# Changing a minibinder against a DUF7716 protein

The target is a DUF7716 domain-containing protein from Cystobacterineae.

Target sequence: MDKLLSLGEVLVHINECHWEDFLYAEGRPPWTVETRCVVIERDPYSDELPEAAKALSLVPVLQVSDVKSVVRNAKQQRPDVSTEDLVRALTFYFQKDAYIDFGLES

Starting binder: RLPRHARYQTYPVTLTNAAGRRIYVAVRVYERDGRPVFALLQQAGARVTLEQLSDDRVRITDADGTSVEADVPLRR

Predicted structure:
Amino acid sequence: MDKLLSLGEVLVHINECHWEDFLYAEGRPPWTVETRCVVIERDPYSDELPEAAKALSLVPVLQVSDVKSVVRNAKQQRPDVSTEDLVRALTFYFQKDAYIDFGLES
Amino acid sequence: RLPRHARYQTYPVTLTNAAGRRIYVAVRVYERDGRPVFALLQQAGARVTLEQLSDDRVRITDADGTSVEADVPLRR
Repeated sequence: MDKLLSLGEVLVHINECHWEDFLYAEGRPPWTVETRCVVIERDPYSDELPEAAKALSLVPVLQVSDVKSVVRNAKQQRPDVSTEDLVRALTFYFQKDAYIDFGLES
Repeated sequence: RLPRHARYQTYPVTLTNAAGRRIYVAVRVYERDGRPVFALLQQAGARVTLEQLSDDRVRITDADGTSVEADVPLRR
């Protein structure tokens, strides 16, 4: 998990990621399926970005445990949720501190 | 507001309200000063409240009065 990945790929495979790791992404929200990102260990006792995140100018998103909960909530609503909708759910959660409700959108 | 250095567990909770709508929420549990702290993660538009019943149980209540109890132990 030390290489840039697409955010969509990470979300589809989030169950394979360790819950204590942290997601860092290219750019500010809103994100897209193509957003480049990494999932790496962080020092829980430091506010410094990991060296890999600094080197790539990435911003912190969420701990993997939070990302897993976002994905799980989205799939409970729509078992066949699209990868694009997973990214929307992640962005919504990050910005609103709440799970998206797909039923409120047309 | 989650502490950056906290370890926490997230327990999914599903509630079916009086209208038959399923409401998907979660309870986040972490430790502060030797005690569990509970936070409710809701879907947008949901009006659900959390009540702590004990160190490892909570009650989740929808605005229509429907409720469910859930086990939410702090795991080390």

All structures and binding outcomes here are computed predictions, not measurements.

## Leu2Tyr and Ala6Leu

With Leu2Tyr and Ala6Leu in the binder, predicted binding is essentially unchanged, so the starting design remains the incumbent. Loop position 2 has no lasting target contact with either side chain, and Leu6 only grazes the target's Arg42, Pro44 and Gln63.

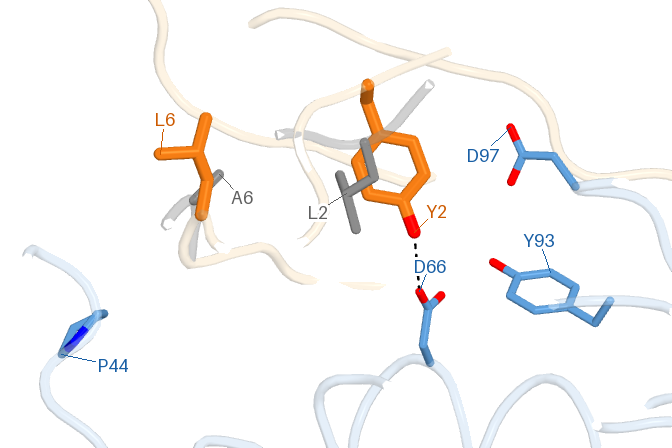
Ala6Leu and Leu2Tyr, with the old binder overlaid on the new pose: old side chains are gray, new ones orange, and target Pro44, Asp66, Tyr93 and Asp97 blue. In every panel, a dashed line is a polar contact in that particular model; the text goes by what most predictions agree on, which may be fewer bonds.

## Thr14Asn and Arg21Ile

This mutant scores level with the incumbent and is set aside. Binder residue 14 skims the target's Gln76 before and after, while residue 21 never settles against the target.

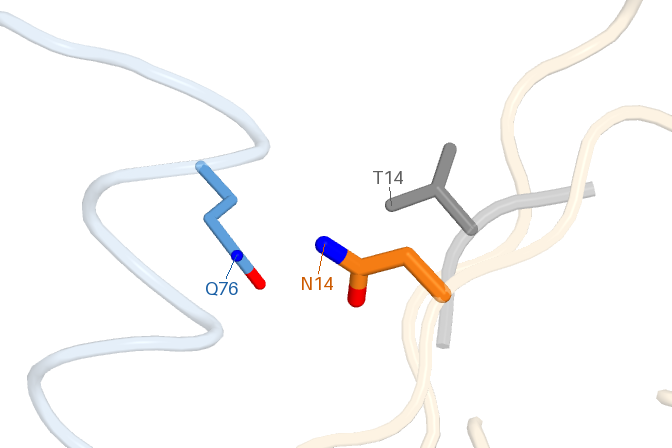
Thr14Asn beside target Gln76.

## Tyr8Asp, Gln43Ser and Ala44Glu

These changes come out behind in the prediction and are dropped. In the incumbent, Tyr8 hydrogen-bonds to target Asp66, Gln43 to target Gln77, and Ala44 rests against target Phe92. The mutant cannot be placed reliably, so repulsion between its Asp8 and the target's Asp66 is only one possible explanation.

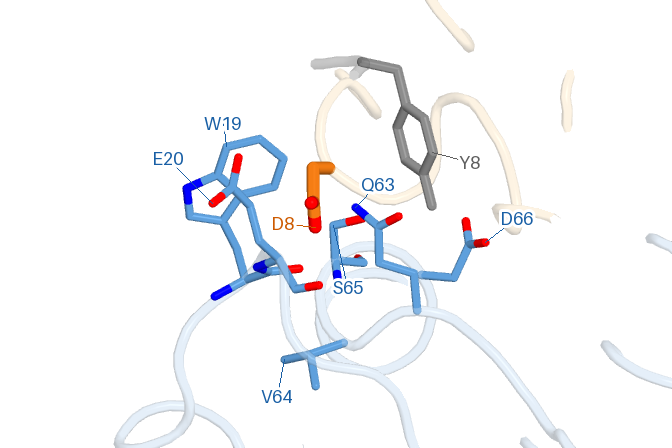
Tyr8Asp overlaid on the earlier pose, near target Trp19, Glu20, Gln63 and Asp66.

## Ala26Val, Leu41Ala and Gln43Leu

Predicted binding is reduced, and the incumbent stays. The original residues all lie against the target's Tyr99. Reshaping them together may spoil the fit around that ring, but the mutant's pose is too uncertain to tell.

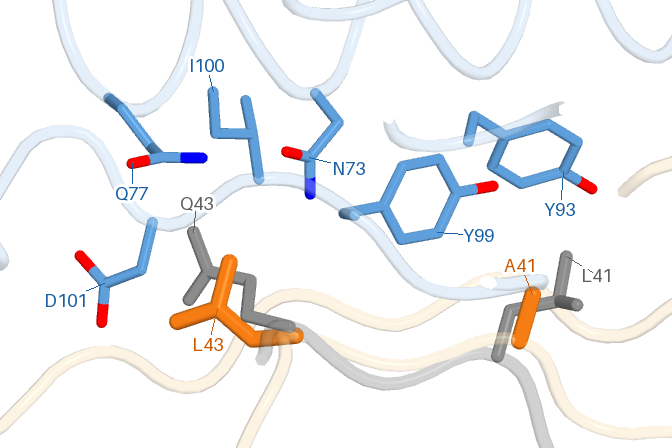
Gln43Leu and Leu41Ala with target Gln77, Tyr93 and Tyr99.

## Gln43Pro

Gln43Pro comes out ahead in the prediction, and this mutant becomes the incumbent. The glutamine hydrogen-bonds to target Gln77 and leans on Tyr99, whereas proline only brushes target Ala98, Tyr99 and Asp101. Contacts do not explain the gain. Proline restricts the backbone and may favor a useful loop shape.

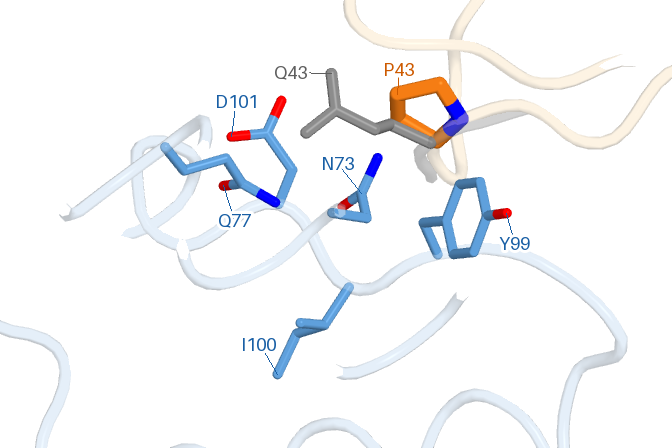
Gln43Pro with target Gln77, Tyr99 and Asp101.

## Gln42Val

Gln42Val leaves predicted binding about the same and is not kept. Either residue hydrogen-bonds to target Tyr99 backbone to backbone, which needs no particular side chain. Elsewhere, the salt bridge from binder Arg7 to target Glu20 disappears without evident cost.

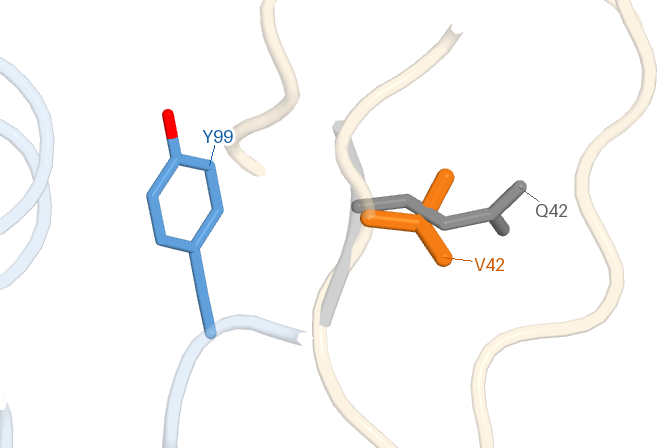
Gln42Val beside target Tyr99.

## Leu41Ala and Ala44Pro

This pair is computed to be strongly favorable and is carried forward. Locally, both changes give up contacts. Ala41 loses the leucine's packing against target Tyr99, and Pro44 leaves target Phe92 and loses the backbone hydrogen bond with Tyr99.

The binder also shifts its pose, and its Thr10 gains hydrogen bonds to target Ser65 and Asp66. The benefit plausibly comes from this new seating, although neither change can be credited alone.

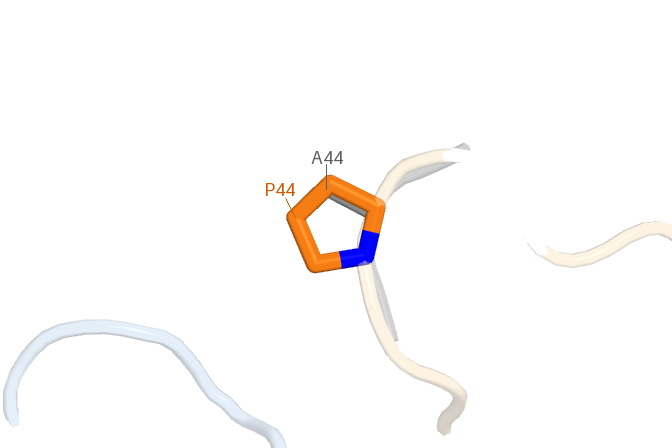
Ala44Pro, with the old binder overlaid on the new pose and no target residue near enough to draw.

## Gln42Val, Gln52Arg and Thr66Ser

Predicted binding is improved, and all three changes join the incumbent. Binder residue 42 only skirts target Asp97 and Ala98, and residues 52 and 66 form no stable contact, so any effect seems indirect. Elsewhere, binder Arg4 gains packing against target Phe94 and binder Ala6 a backbone hydrogen bond to target Arg42, while binder Arg28 loses its salt bridge to target Asp66.

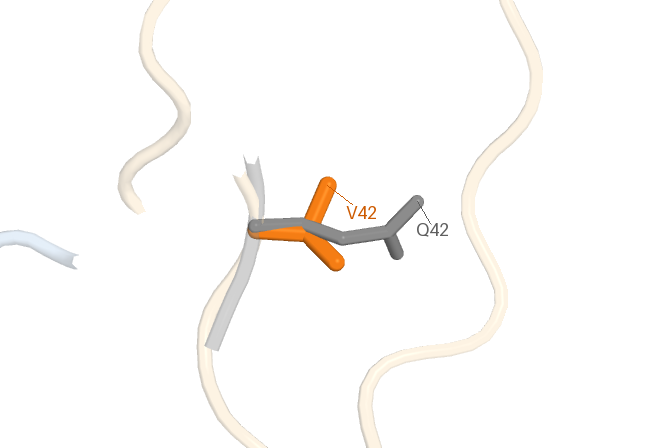
Gln42Val, with no target residue within drawing range.

## Arg4Leu, Ala6Trp and Val25Trp

This mutant scores below the incumbent and is discarded. The binder's Arg4 lies against target Leu62 and Phe94, hydrogen-bonds to the Phe94 backbone and pairs with Asp97. Leucine lacks the reach and charge for this, and merely grazes target Asp47. Neither tryptophan finds much to touch, and position 6 loses its backbone bond, so the blame may be shared.

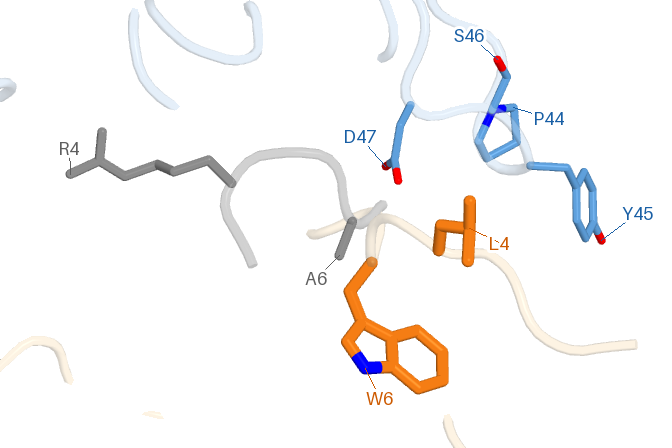
Arg4Leu and Ala6Trp near target Pro44, Tyr45 and Asp47, with the old binder overlaid on the new pose.

## Tyr24Thr

Tyr24Thr is predicted to weaken binding greatly, so tyrosine stays. From the binder's second strand, its ring spans target Asn73, Gln77, Tyr99 and Asp101. Threonine retains only Tyr99, suggesting that this patch needs a broad side chain. The distant binder Arg4 also loses its hold on target Leu62 and Phe94.

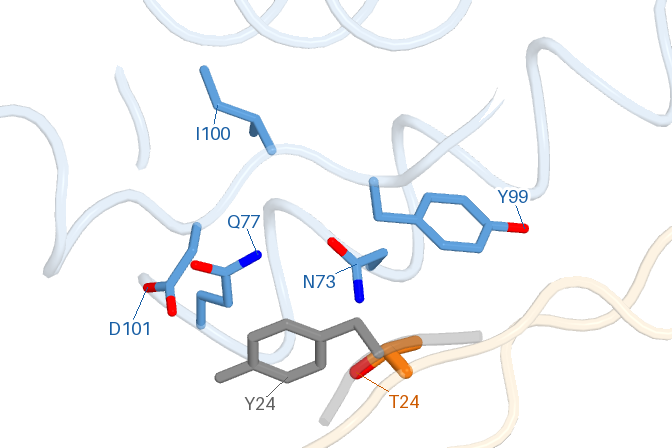
Tyr24Thr with target Asn73, Gln77, Tyr99 and Asp101.

## Ala6Leu and Arg22Ala

The prediction is roughly a tie, and the incumbent stands. Binder residue 6 switches its backbone hydrogen bond from target Arg42 to Gln63, while residue 22 remains at the fringe of target Asp101. Binder Arg4 trades target Leu62 and Phe94 for Phe22, Pro60 and Arg42, so it appears to have alternative resting places.

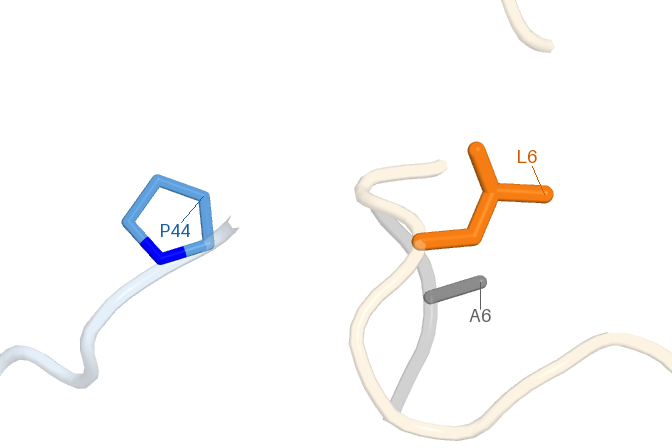
Ala6Leu beside target Pro44.

## Arg4Lys, Val25Ala and Pro44Trp

Together these changes are computed to be unfavorable, and none is kept. Lys4 preserves the charge but none of the arginine's contacts, hinting that the flat, hydrogen-bonding guanidinium group matters. Residue 25 remains marginal. Trp44 gains packing against target Phe92, Lys96 and Ala98 and a backbone bond with Tyr99, yet binder Thr10 loses target Asp66. New contacts in one place need not repay losses in another.

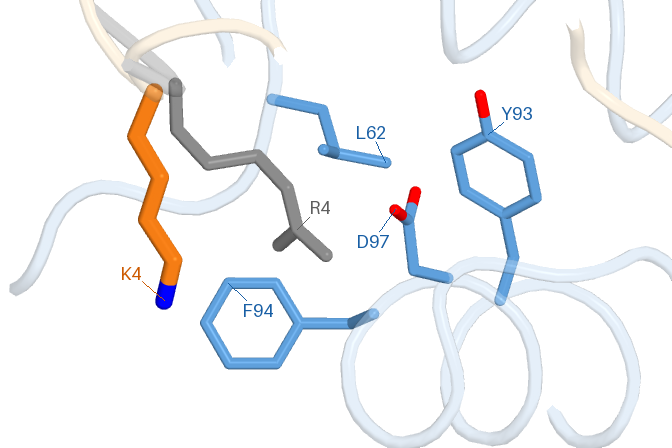
Arg4Lys with target Leu62, Tyr93, Phe94 and Asp97.

## Arg7Glu and Pro12Asp

This mutant comes out far behind in the prediction and is dropped. At binder position 7, a salt bridge with target Glu20 gives way to neighboring negative charges. Asp12 gains a hydrogen bond to target Ser69 and a salt bridge to Arg72, but forfeits proline's packing against those residues and Tyr99. Repulsion and lost packing could both contribute.

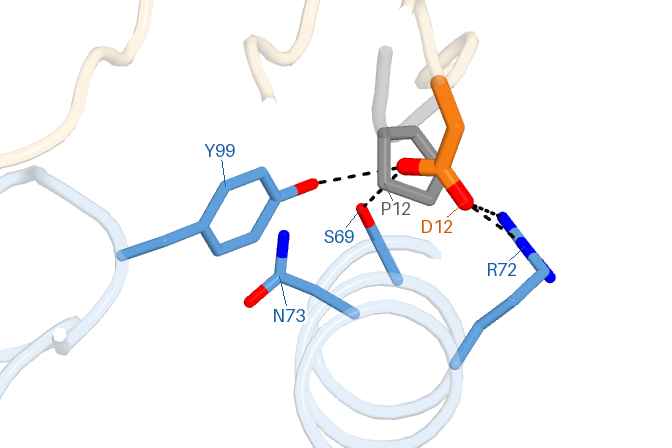
Pro12Asp with target Ser69, Arg72, Asn73 and Tyr99.

## Arg7Asn, Pro44Arg and Arg75His

Predicted binding is about unchanged, leaving the incumbent in place. Binder Asn7 gives up target Glu20 and Trp19, but still touches target Pro44 and adds a hydrogen bond to Gln63. Binder residues 44 and 75 make little contact before or after. The Glu20 salt bridge thus looks dispensable, and its loss alone probably does not explain the previous mutant.

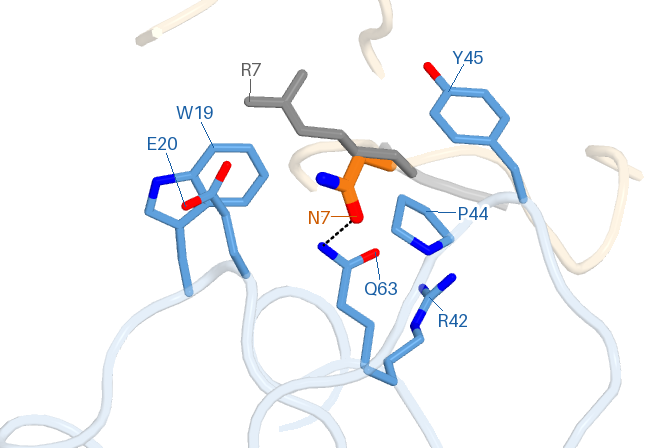
Arg7Asn with target Trp19, Glu20, Pro44 and Gln63.

## Tyr24Met

Tyr24Met scores below the incumbent and is not adopted. Methionine still reaches target Gln77, Tyr99 and Asp101 but misses Asn73, and binder Arg4 again loses target Phe94. The penalty is smaller than with threonine, consistent with a long, flexible side chain partly replacing the ring's surface.

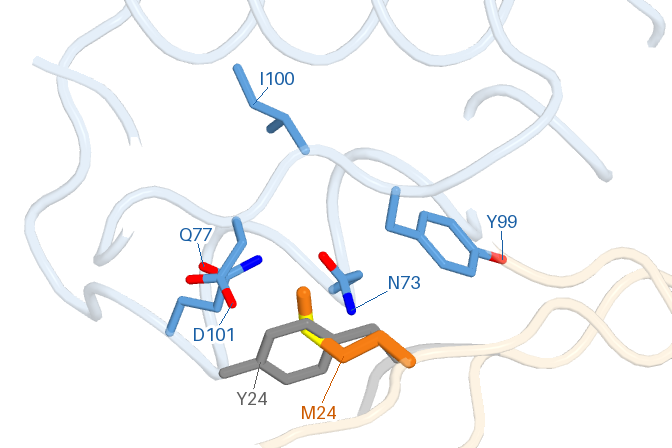
Tyr24Met with target Asn73, Gln77, Tyr99 and Asp101.

## Arg4Gln, Tyr8Phe and Arg28Glu

Predicted binding is sharply reduced, and the incumbent is retained. Its Arg4 and Arg28 both form salt bridges with target Asp97, while its Tyr8 hydrogen-bonds to target Asp66. The changes remove one positive charge, reverse another and delete the tyrosine hydroxyl. A mismatch with this acidic surface seems likely, but the mutant has no dependable pose to confirm it.

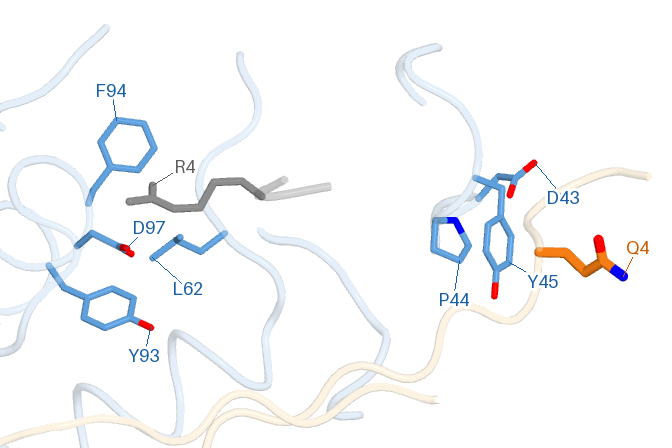
Arg4Gln overlaid on the earlier pose, near target Leu62, Phe94 and Asp97.

## The final design

The best design is the mutant made by Gln42Val, Gln52Arg and Thr66Ser, which also inherits Gln43Pro, Leu41Ala and Ala44Pro. It scores far above the start, and its interface is predicted with confidence.

Final binder: RLPRHARYQTYPVTLTNAAGRRIYVAVRVYERDGRPVFALAVPPGARVTLERLSDDRVRITDADGSSVEADVPLRR

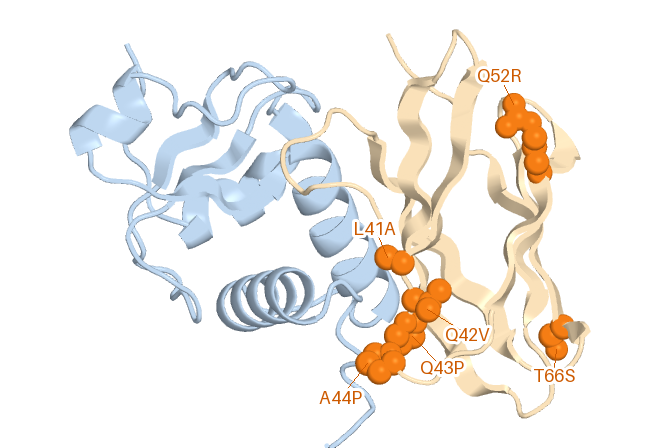
The final complex, with the target pale blue, the binder pale orange and side chains that differ from the start as orange spheres.

## What this target wants

The predictions favor a broad side chain at binder position 24, covering target Asn73, Gln77, Tyr99 and Asp101. Single changes put tyrosine ahead of methionine and far ahead of threonine. Binder Pro12 and Ala26 add compact, nonpolar packing around target Tyr99.

Opposite the target's acidic residues, the favored design offers positive charges and hydrogen-bond donors: Arg4 and Arg28 for target Asp97, and Tyr8 and Thr10 for target Asp66. This evidence is less direct, since Thr10 is never varied and the others change only in combinations.

In binder segment 41–44, the predictions favor proline at 43, and alanine at 41 together with proline at 44, apparently for shape rather than contact. Position 7 tolerates arginine or asparagine.

They disfavor shrinking Tyr24, and combinations that replace Arg4 or put acidic residues at binder positions 7, 8, 12 or 28.